Side-chain swaps in a minibinder against a Pseudomonas Orf172 domain protein

A phenylalanine sits on a helix of the target with a tyrosine and several leucines nearby, forming an oily patch bordered by charged side chains. The target is a Bacteriophage T5 Orf172 DNA-binding domain-containing protein from Pseudomonas, and a 90-residue minibinder is modelled against it.

Target sequence: MPSWRRIGTLYVLSTGLYTADQVEIVKIGITTGPVDKRITQLYTTGVPFRFTVVSQLETTNYSKLEQALHCLLDRYRINKSREFFTAHCLKFLPDLIAIHRQIEEM

Starting binder: MKKYEDLTKEEREELERRAMNYALIMAKILLFIAGDDENVLDNEKLTRKIFKKFLKASKIIFPLVPDKIHRKIFKIALKEMKKEYRKELQ

Co-folded model of the target and the binder:
């Protein structure tokens, strides 16, 4: 397949880690390979739990979708240099994903 | 290569319709996100933060739409969604 129009995956992962206020931390990211392979790559010596899939979406627009979600959900972002969010963001994700799928032909 | 000025009238109208629909949904979501902690309806500083977040995301999603049109669209959408949000508080 031509590399400039790849299908990638936006994923949301449960980390098993919690804030002091007992709110779970989730990761929102992208990959061009299988999500399980990406989870294996994320499971390094500095990571205490293997992450699990909350949701995933295959799309050619995965990079723009990730950028938009990180911007829109910034309030729930734990650290601006990292792609981790408090799970409060999960209630908005279905609507955000649905609207962003409708604009793939841009 | 493609620019907003290169679009037909029909293409511009469809693009702006999609951008308006996006803006309405995003304004509603961003108001609910902000409303969890503060009264967004009476907080001008928070309203400006919502506006900036929307513009950044909307320009990523609709890069062909000019900045002034993004701003016009969101002002309309935010006004409408604040009206809806106020009714929900009753």
């Amino acid at each position: 397949m031509p590399s400039w129009r790849r299908i990638g995956t936006l994923y949301v992962l449960s980390t098993g880690l919690y804030t002091a206020d007992q709110v779970e931390i989730v990761k929102i990211g992208i990959t061009t390979g299988p999500v399980d392979k990406r989870i294996t790559q994320l499971y390094t010596t500095g990571v205490p739990f293997r992450f699990t899939v909350v949701s995933q979406l295959e799309t050619t627009n995965y990079s723009k979708l990730e950028q938009a979600l990180h911007c829109l959900l910034d309030r729930y972002r734990i650290n601006k240099s990292r792609e981790f969010f408090t799970a409060h963001c999960l209630k908005f994700l279905p609507d955000l994903i649905a609207i962003h799928r409708q604009i793939e032909e841009m | 290569m493609k620019k907003y000025e290169d679009l037909t009238k029909e293409e511009r109208e469809e693009l702006e319709r999609r951008a308006m629909n996006y803006a309405l949904i995003m304004a509603k979501i961003l108001l609910f996100i902000a409303g969890d902690d503060e009264n967004v309806l009476d907080n001008e500083k928070l309203t400006r933060k919502i506006f900036k977040k929307f513009l950044k995301a909307s320009k990523i999603i609709f890069p062909l739409v000019p900045d002034k049109i993004h701003r016009k669209i969101f002002k309309i959408a935010l006004k409408e969604m604040k009206k809806e949000y106020r009714k929900e508080l009753q």

All structures and effects here come from comparing computer predictions, and none is measured.

Binder helix 1 lies along the target's F92, L96 and I99, while helix 2 covers the target's stretch from K64 to L72. Each mutant is made from, and compared with, the working design, meaning the best so far. Swaps always refer to the binder.

What does I60E/F62D do to the starting binder?

Prediction: The pair is disfavored by the calculation. Binder I60, on helix 2, rests against target K64 and Q67, and F62, in the following loop, meets target I103. With acids at both positions, the binder has no reliable placement. Losing nonpolar contact is a likely cause, though this mutant cannot separate the swaps.

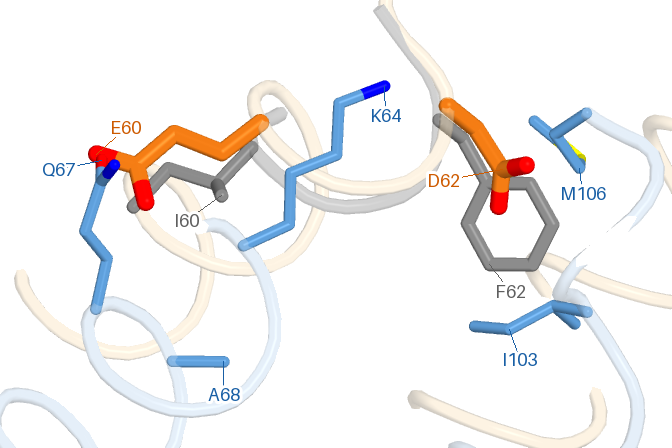
I60E/F62D laid onto the earlier pose near target K64, Q67 and I103, with old side chains gray, new ones orange and target residues blue. Dashes in these pictures mark polar contacts in a single prediction; the discussion ignores those that don't recur across predictions.

How does K53L fare?

Prediction: It scores below the working design. Binder K53, on helix 2, only grazes target C71, L72, D74 and R75, yet the leucine version cannot be placed with confidence. Lysine's positive charge may suit the nearby target D74.

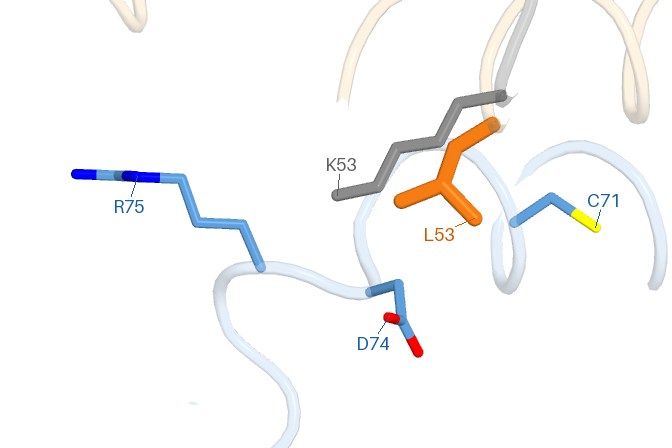
K53L beside target C71, D74 and R75.

What follows from I60Q?

Prediction: Predicted binding is reduced. Isoleucine can lie against the carbon stems of target K64 and Q67. Glutamine is more polar and may serve less well there, although the mutant's pose is too uncertain to show this.

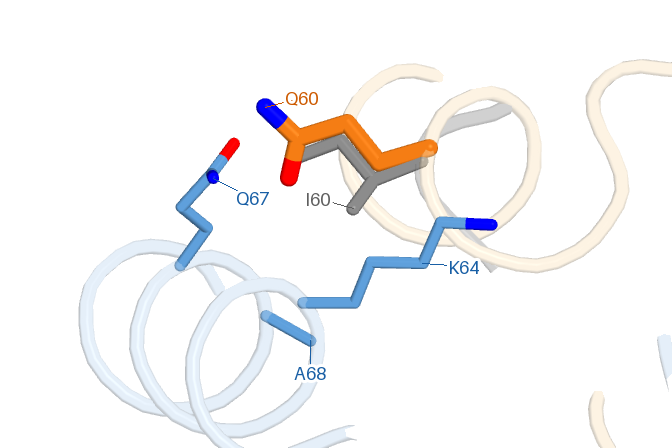
I60Q laid onto the earlier pose, with target K64, Q67 and A68.

Does I33L make a difference?

Prediction: The swap is predicted to weaken binding. Binder I33, on helix 1, nestles against target Y76 and F92 and makes a backbone hydrogen bond to target R75. Leucine yields no dependable pose. It has the same size but branches differently, so shape probably matters here.

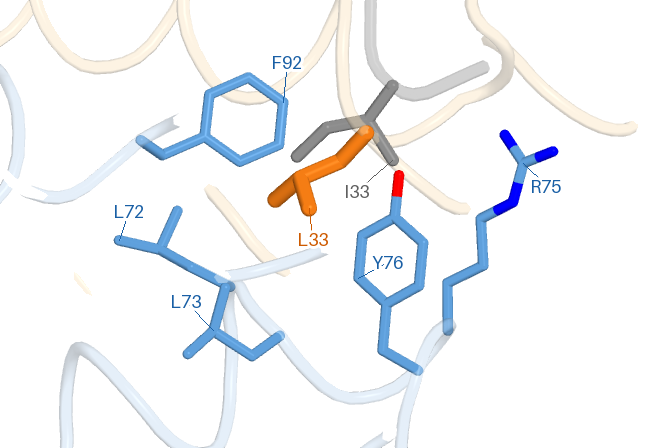
I33L among target L72, R75, Y76 and F92.

What about I29L/K53M?

Prediction: This mutant scores below the working design. Binder I29, on helix 1, touches target F92 and L96, and binder K53 sits near target D74. The new contacts are unresolved, and either the altered branching or the lost charge could be responsible.

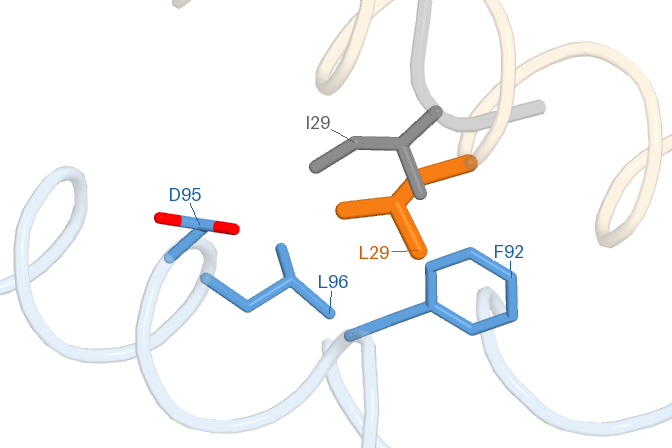
I29L with target F92, D95 and L96.

How does I60V compare?

Prediction: The calculation disfavors it. Valine keeps isoleucine's branching but is a carbon shorter, and may not reach target K64 and Q67 as well. No trustworthy pose is available to check that.

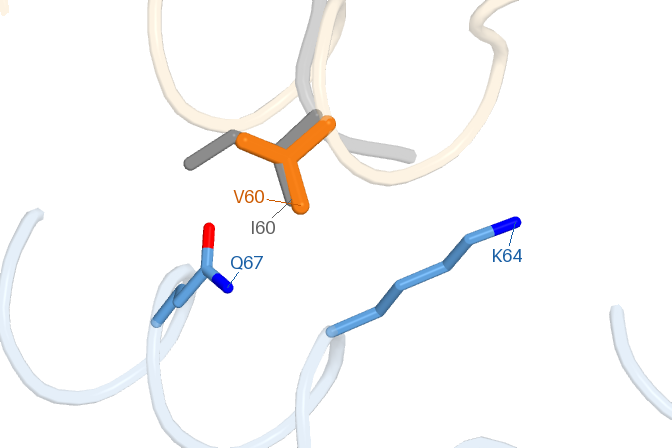
I60V next to target K64 and Q67.

What happens with I33E/A57R?

Prediction: Predicted binding is reduced. Binder I33 lies against the target's aromatic pair, and the small A57, on helix 2, sits on target L72. Both become charged, and the binder's placement turns uncertain. Buried charge or crowding by arginine could explain the result.

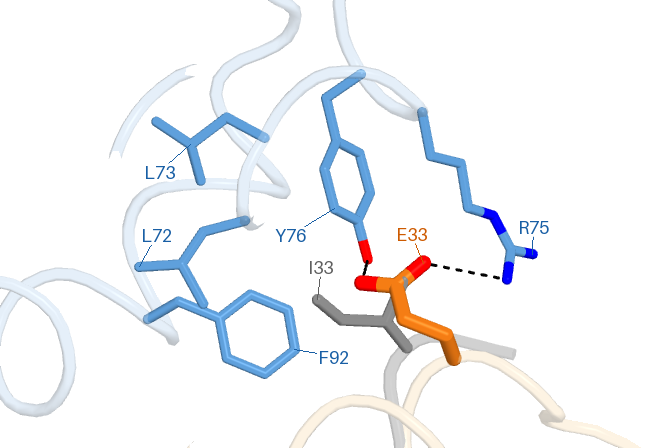
I33E near target L72, R75, Y76 and F92.

What does I60E do alone?

Prediction: It is predicted to weaken binding, so the starting binder remains the working design. Glutamate could in principle pair with target K64, but no convincing pose emerges. Together with glutamine and valine, it suggests that this position needs both isoleucine's oiliness and its reach.

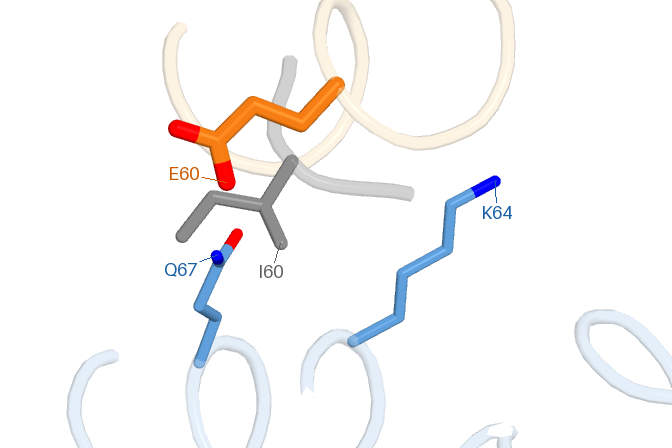
I60E beside target K64 and Q67.

What is the effect of I61L/P63D?

Prediction: Predicted binding is improved, and both swaps are carried forward. At the end of helix 2, L61 keeps isoleucine's contacts with target K64, A68 and I103 but leaves target H100. In the loop, proline only brushes target K64, whereas D63 forms a salt bridge with it.

Helix 1 contacts change too. Binder N21 gains target Q102, while binder I25 meets target D95 and binder K28 forms a salt bridge with it. Binder Y22 stops packing against target H100, and binder M26 and I29 lose target L96. The new charge pairs plausibly help, but neither swap is tested alone.

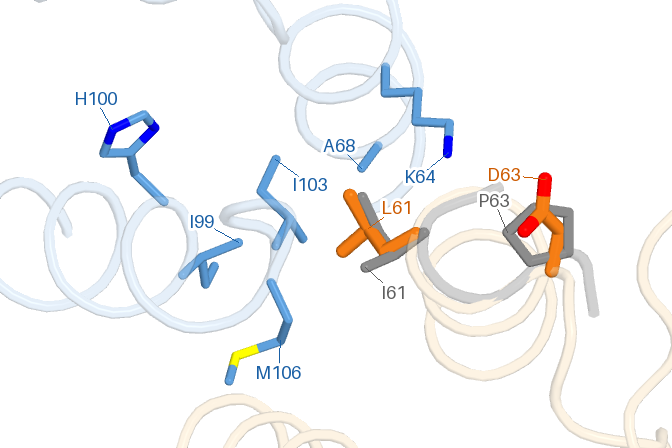
I61L/P63D with target K64, A68, H100 and I103.

Where does I29R/K53W rank?

Prediction: It scores far below the working design. There, binder I29 lies against target F92 and D95, and binder K53 now has a salt bridge to target D74. The mutant has no credible pose. It puts charge into a packed position and removes a charge pair, either of which may be costly.

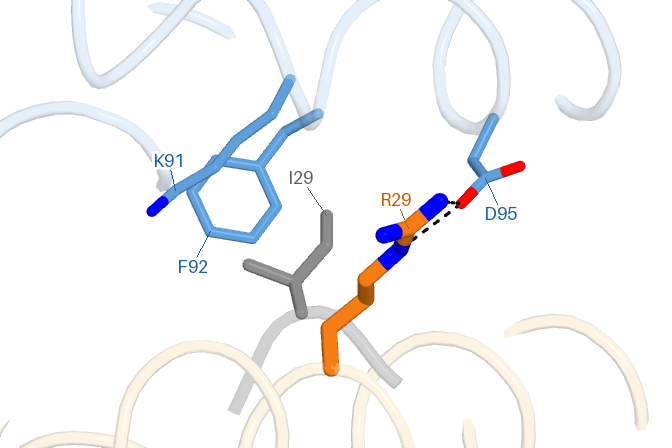
I29R near target K91, F92 and D95.

How does R18Y/I25F turn out?

Prediction: The pair is disfavored. On helix 1, Y18 keeps arginine's contact with target M106 and adds target Q102. Binder F25 keeps target D95 and I99, trading target A98 for F92 and L96. However, binder N21 loses target Q102, and binder K28 loses its salt bridge. Those losses may outweigh what the rings add.

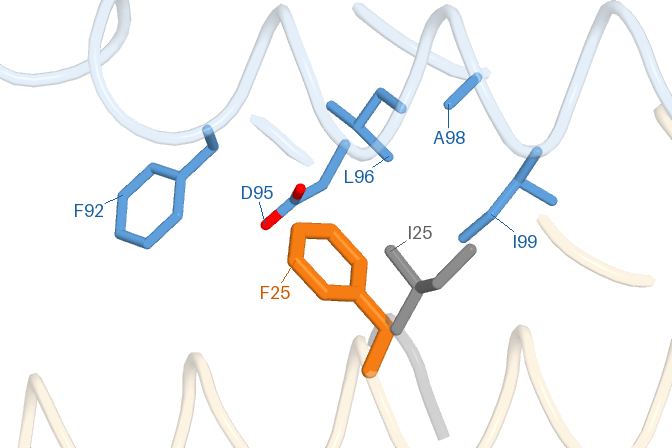
I25F among target F92, D95, L96, A98 and I99.

What comes of L61E/D63W?

Prediction: Predicted binding is sharply reduced. An acid replaces the leucine lying against target K64, A68 and I103, and tryptophan cannot supply aspartate's salt bridge to target K64. Both swaps may contribute, but the mutant's contacts cannot be read reliably.

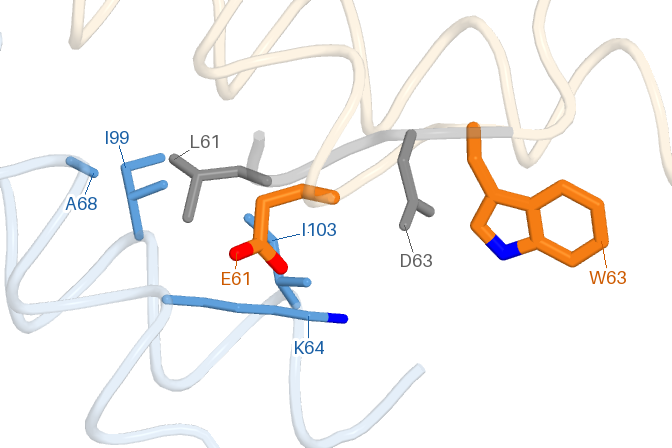
L61E/D63W beside target K64, A68, I99 and I103.

What does F32S change?

Prediction: It is strongly favored by the calculation and joins the working design. This helix 1 position touches target F92 both before and after the swap. Farther along, binder R18 gains contact with target I103 and a hydrogen bond to the backbone of target M106, and binder Y22 hydrogen-bonds to target H100. Binder N21 loses target Q102, and binder L61 loses target I103. Removing a bulky ring may let the helix settle better, though the local contact alone does not explain so large an effect.

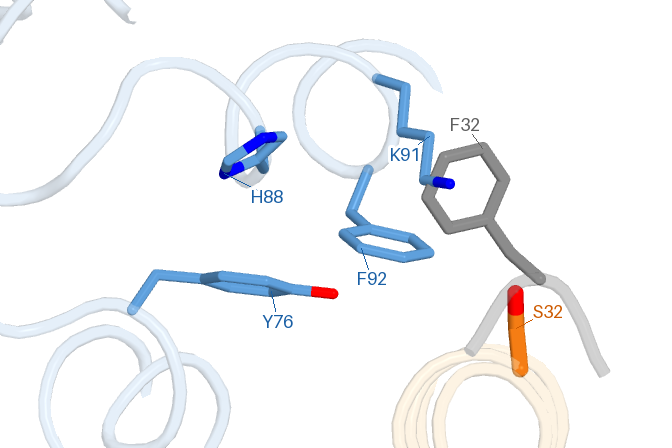
F32S with target Y76, H88, K91 and F92.

And what about Y22A?

Prediction: The swap is predicted to strengthen binding, and it is kept. On helix 1, tyrosine touches target L96, I99, H100 and I103 and hydrogen-bonds to the histidine, whereas alanine touches only target Q102. Binder R18 and N21 also gain Q102, the latter with a hydrogen bond. In exchange, binder R18 gives up target I103 and its bond to the M106 backbone, and binder I25 loses target L96. The smaller side chain may allow a better fit around the target's glutamine.

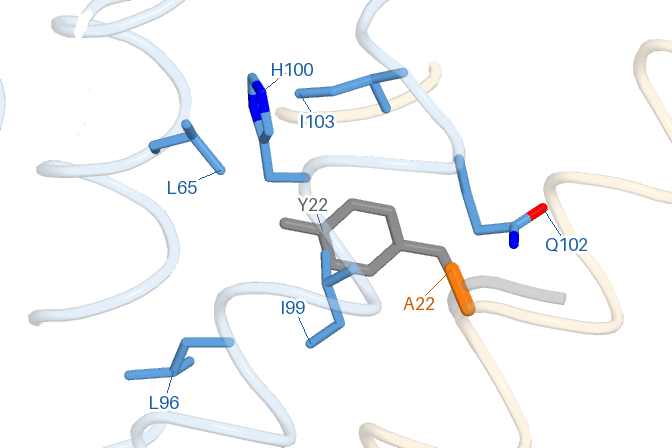
Y22A near target L96, I99, H100, Q102 and I103.

How does I29M fare?

Prediction: Predicted binding is essentially unchanged, so isoleucine stays. Methionine keeps target F92 and D95 and also reaches target L72, but binder K28 loses its salt bridge to D95. The gain and loss may cancel.

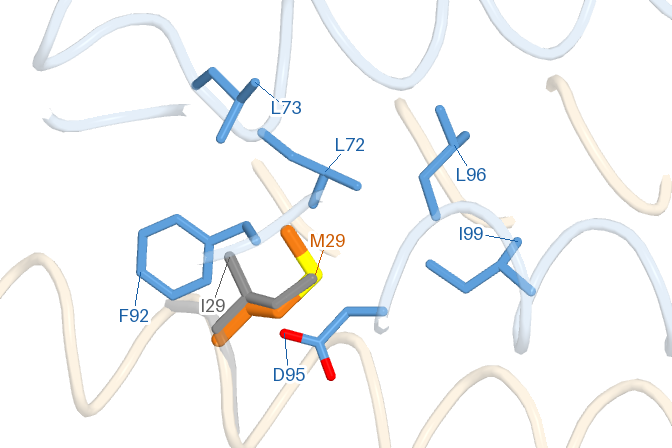
I29M among target L72, F92, D95 and L96.

Does N21Q matter?

Prediction: It scores about level with the working design and is not kept. On helix 1, asparagine both touches and hydrogen-bonds to target Q102, while the longer glutamine only touches it. That bond therefore seems dispensable.

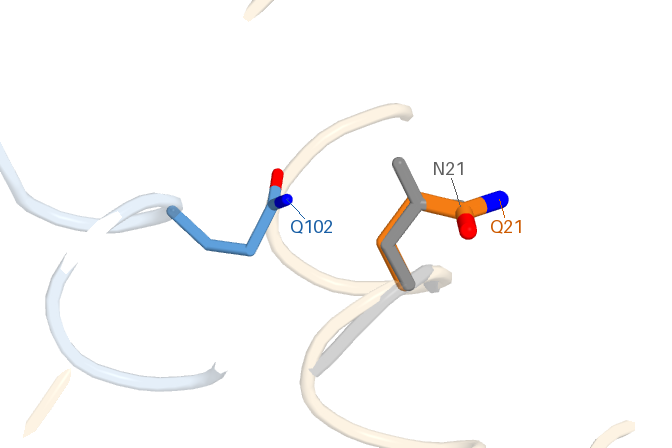
N21Q beside target Q102.

The best design overall carries Y22A/F32S/I61L/P63D. It scores far above the starting binder, and its interface is predicted with confidence.

Final binder: MKKYEDLTKEEREELERRAMNAALIMAKILLSIAGDDENVLDNEKLTRKIFKKFLKASKILFDLVPDKIHRKIFKIALKEMKKEYRKELQ

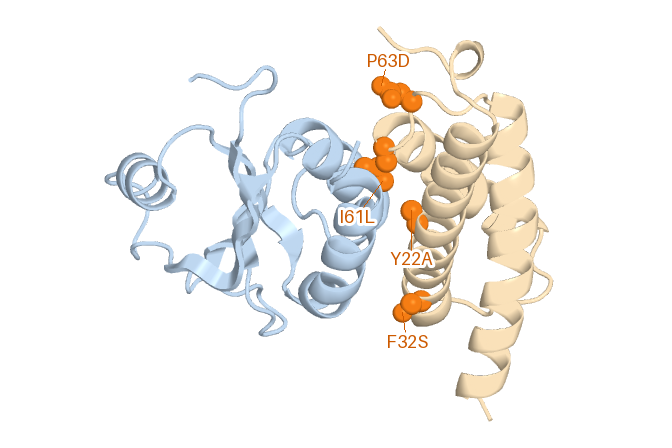
The final complex, with the target pale blue, the binder pale orange and side chains that differ from the start as orange spheres.

Against this target, the predictions favor a nonpolar core spread over two binder helices. On helix 1, I25 covers target A98 and I99, M26 and L30 meet target L72, and I29 and I33 lie against target F92. On helix 2 and its loop, A57, I60, L61 and F62 extend the core across target K64, A68, L72 and I103. Isoleucine is preferred over the alternatives tried at binder positions 33 and 60, while position 29 also accepts methionine. Small side chains are favored over the original rings at binder positions 22 and 32.

Around that core, the modelled binder pairs R18 with target E105, K28 with target D95, D36 with target K91, D37 with target R75 and D63 with target K64. Lysine is favored at binder position 53, and either amide serves at 21. The predictions argue against putting charge into the core, stripping it from the rim, or assuming that a larger side chain with more contacts will fit better.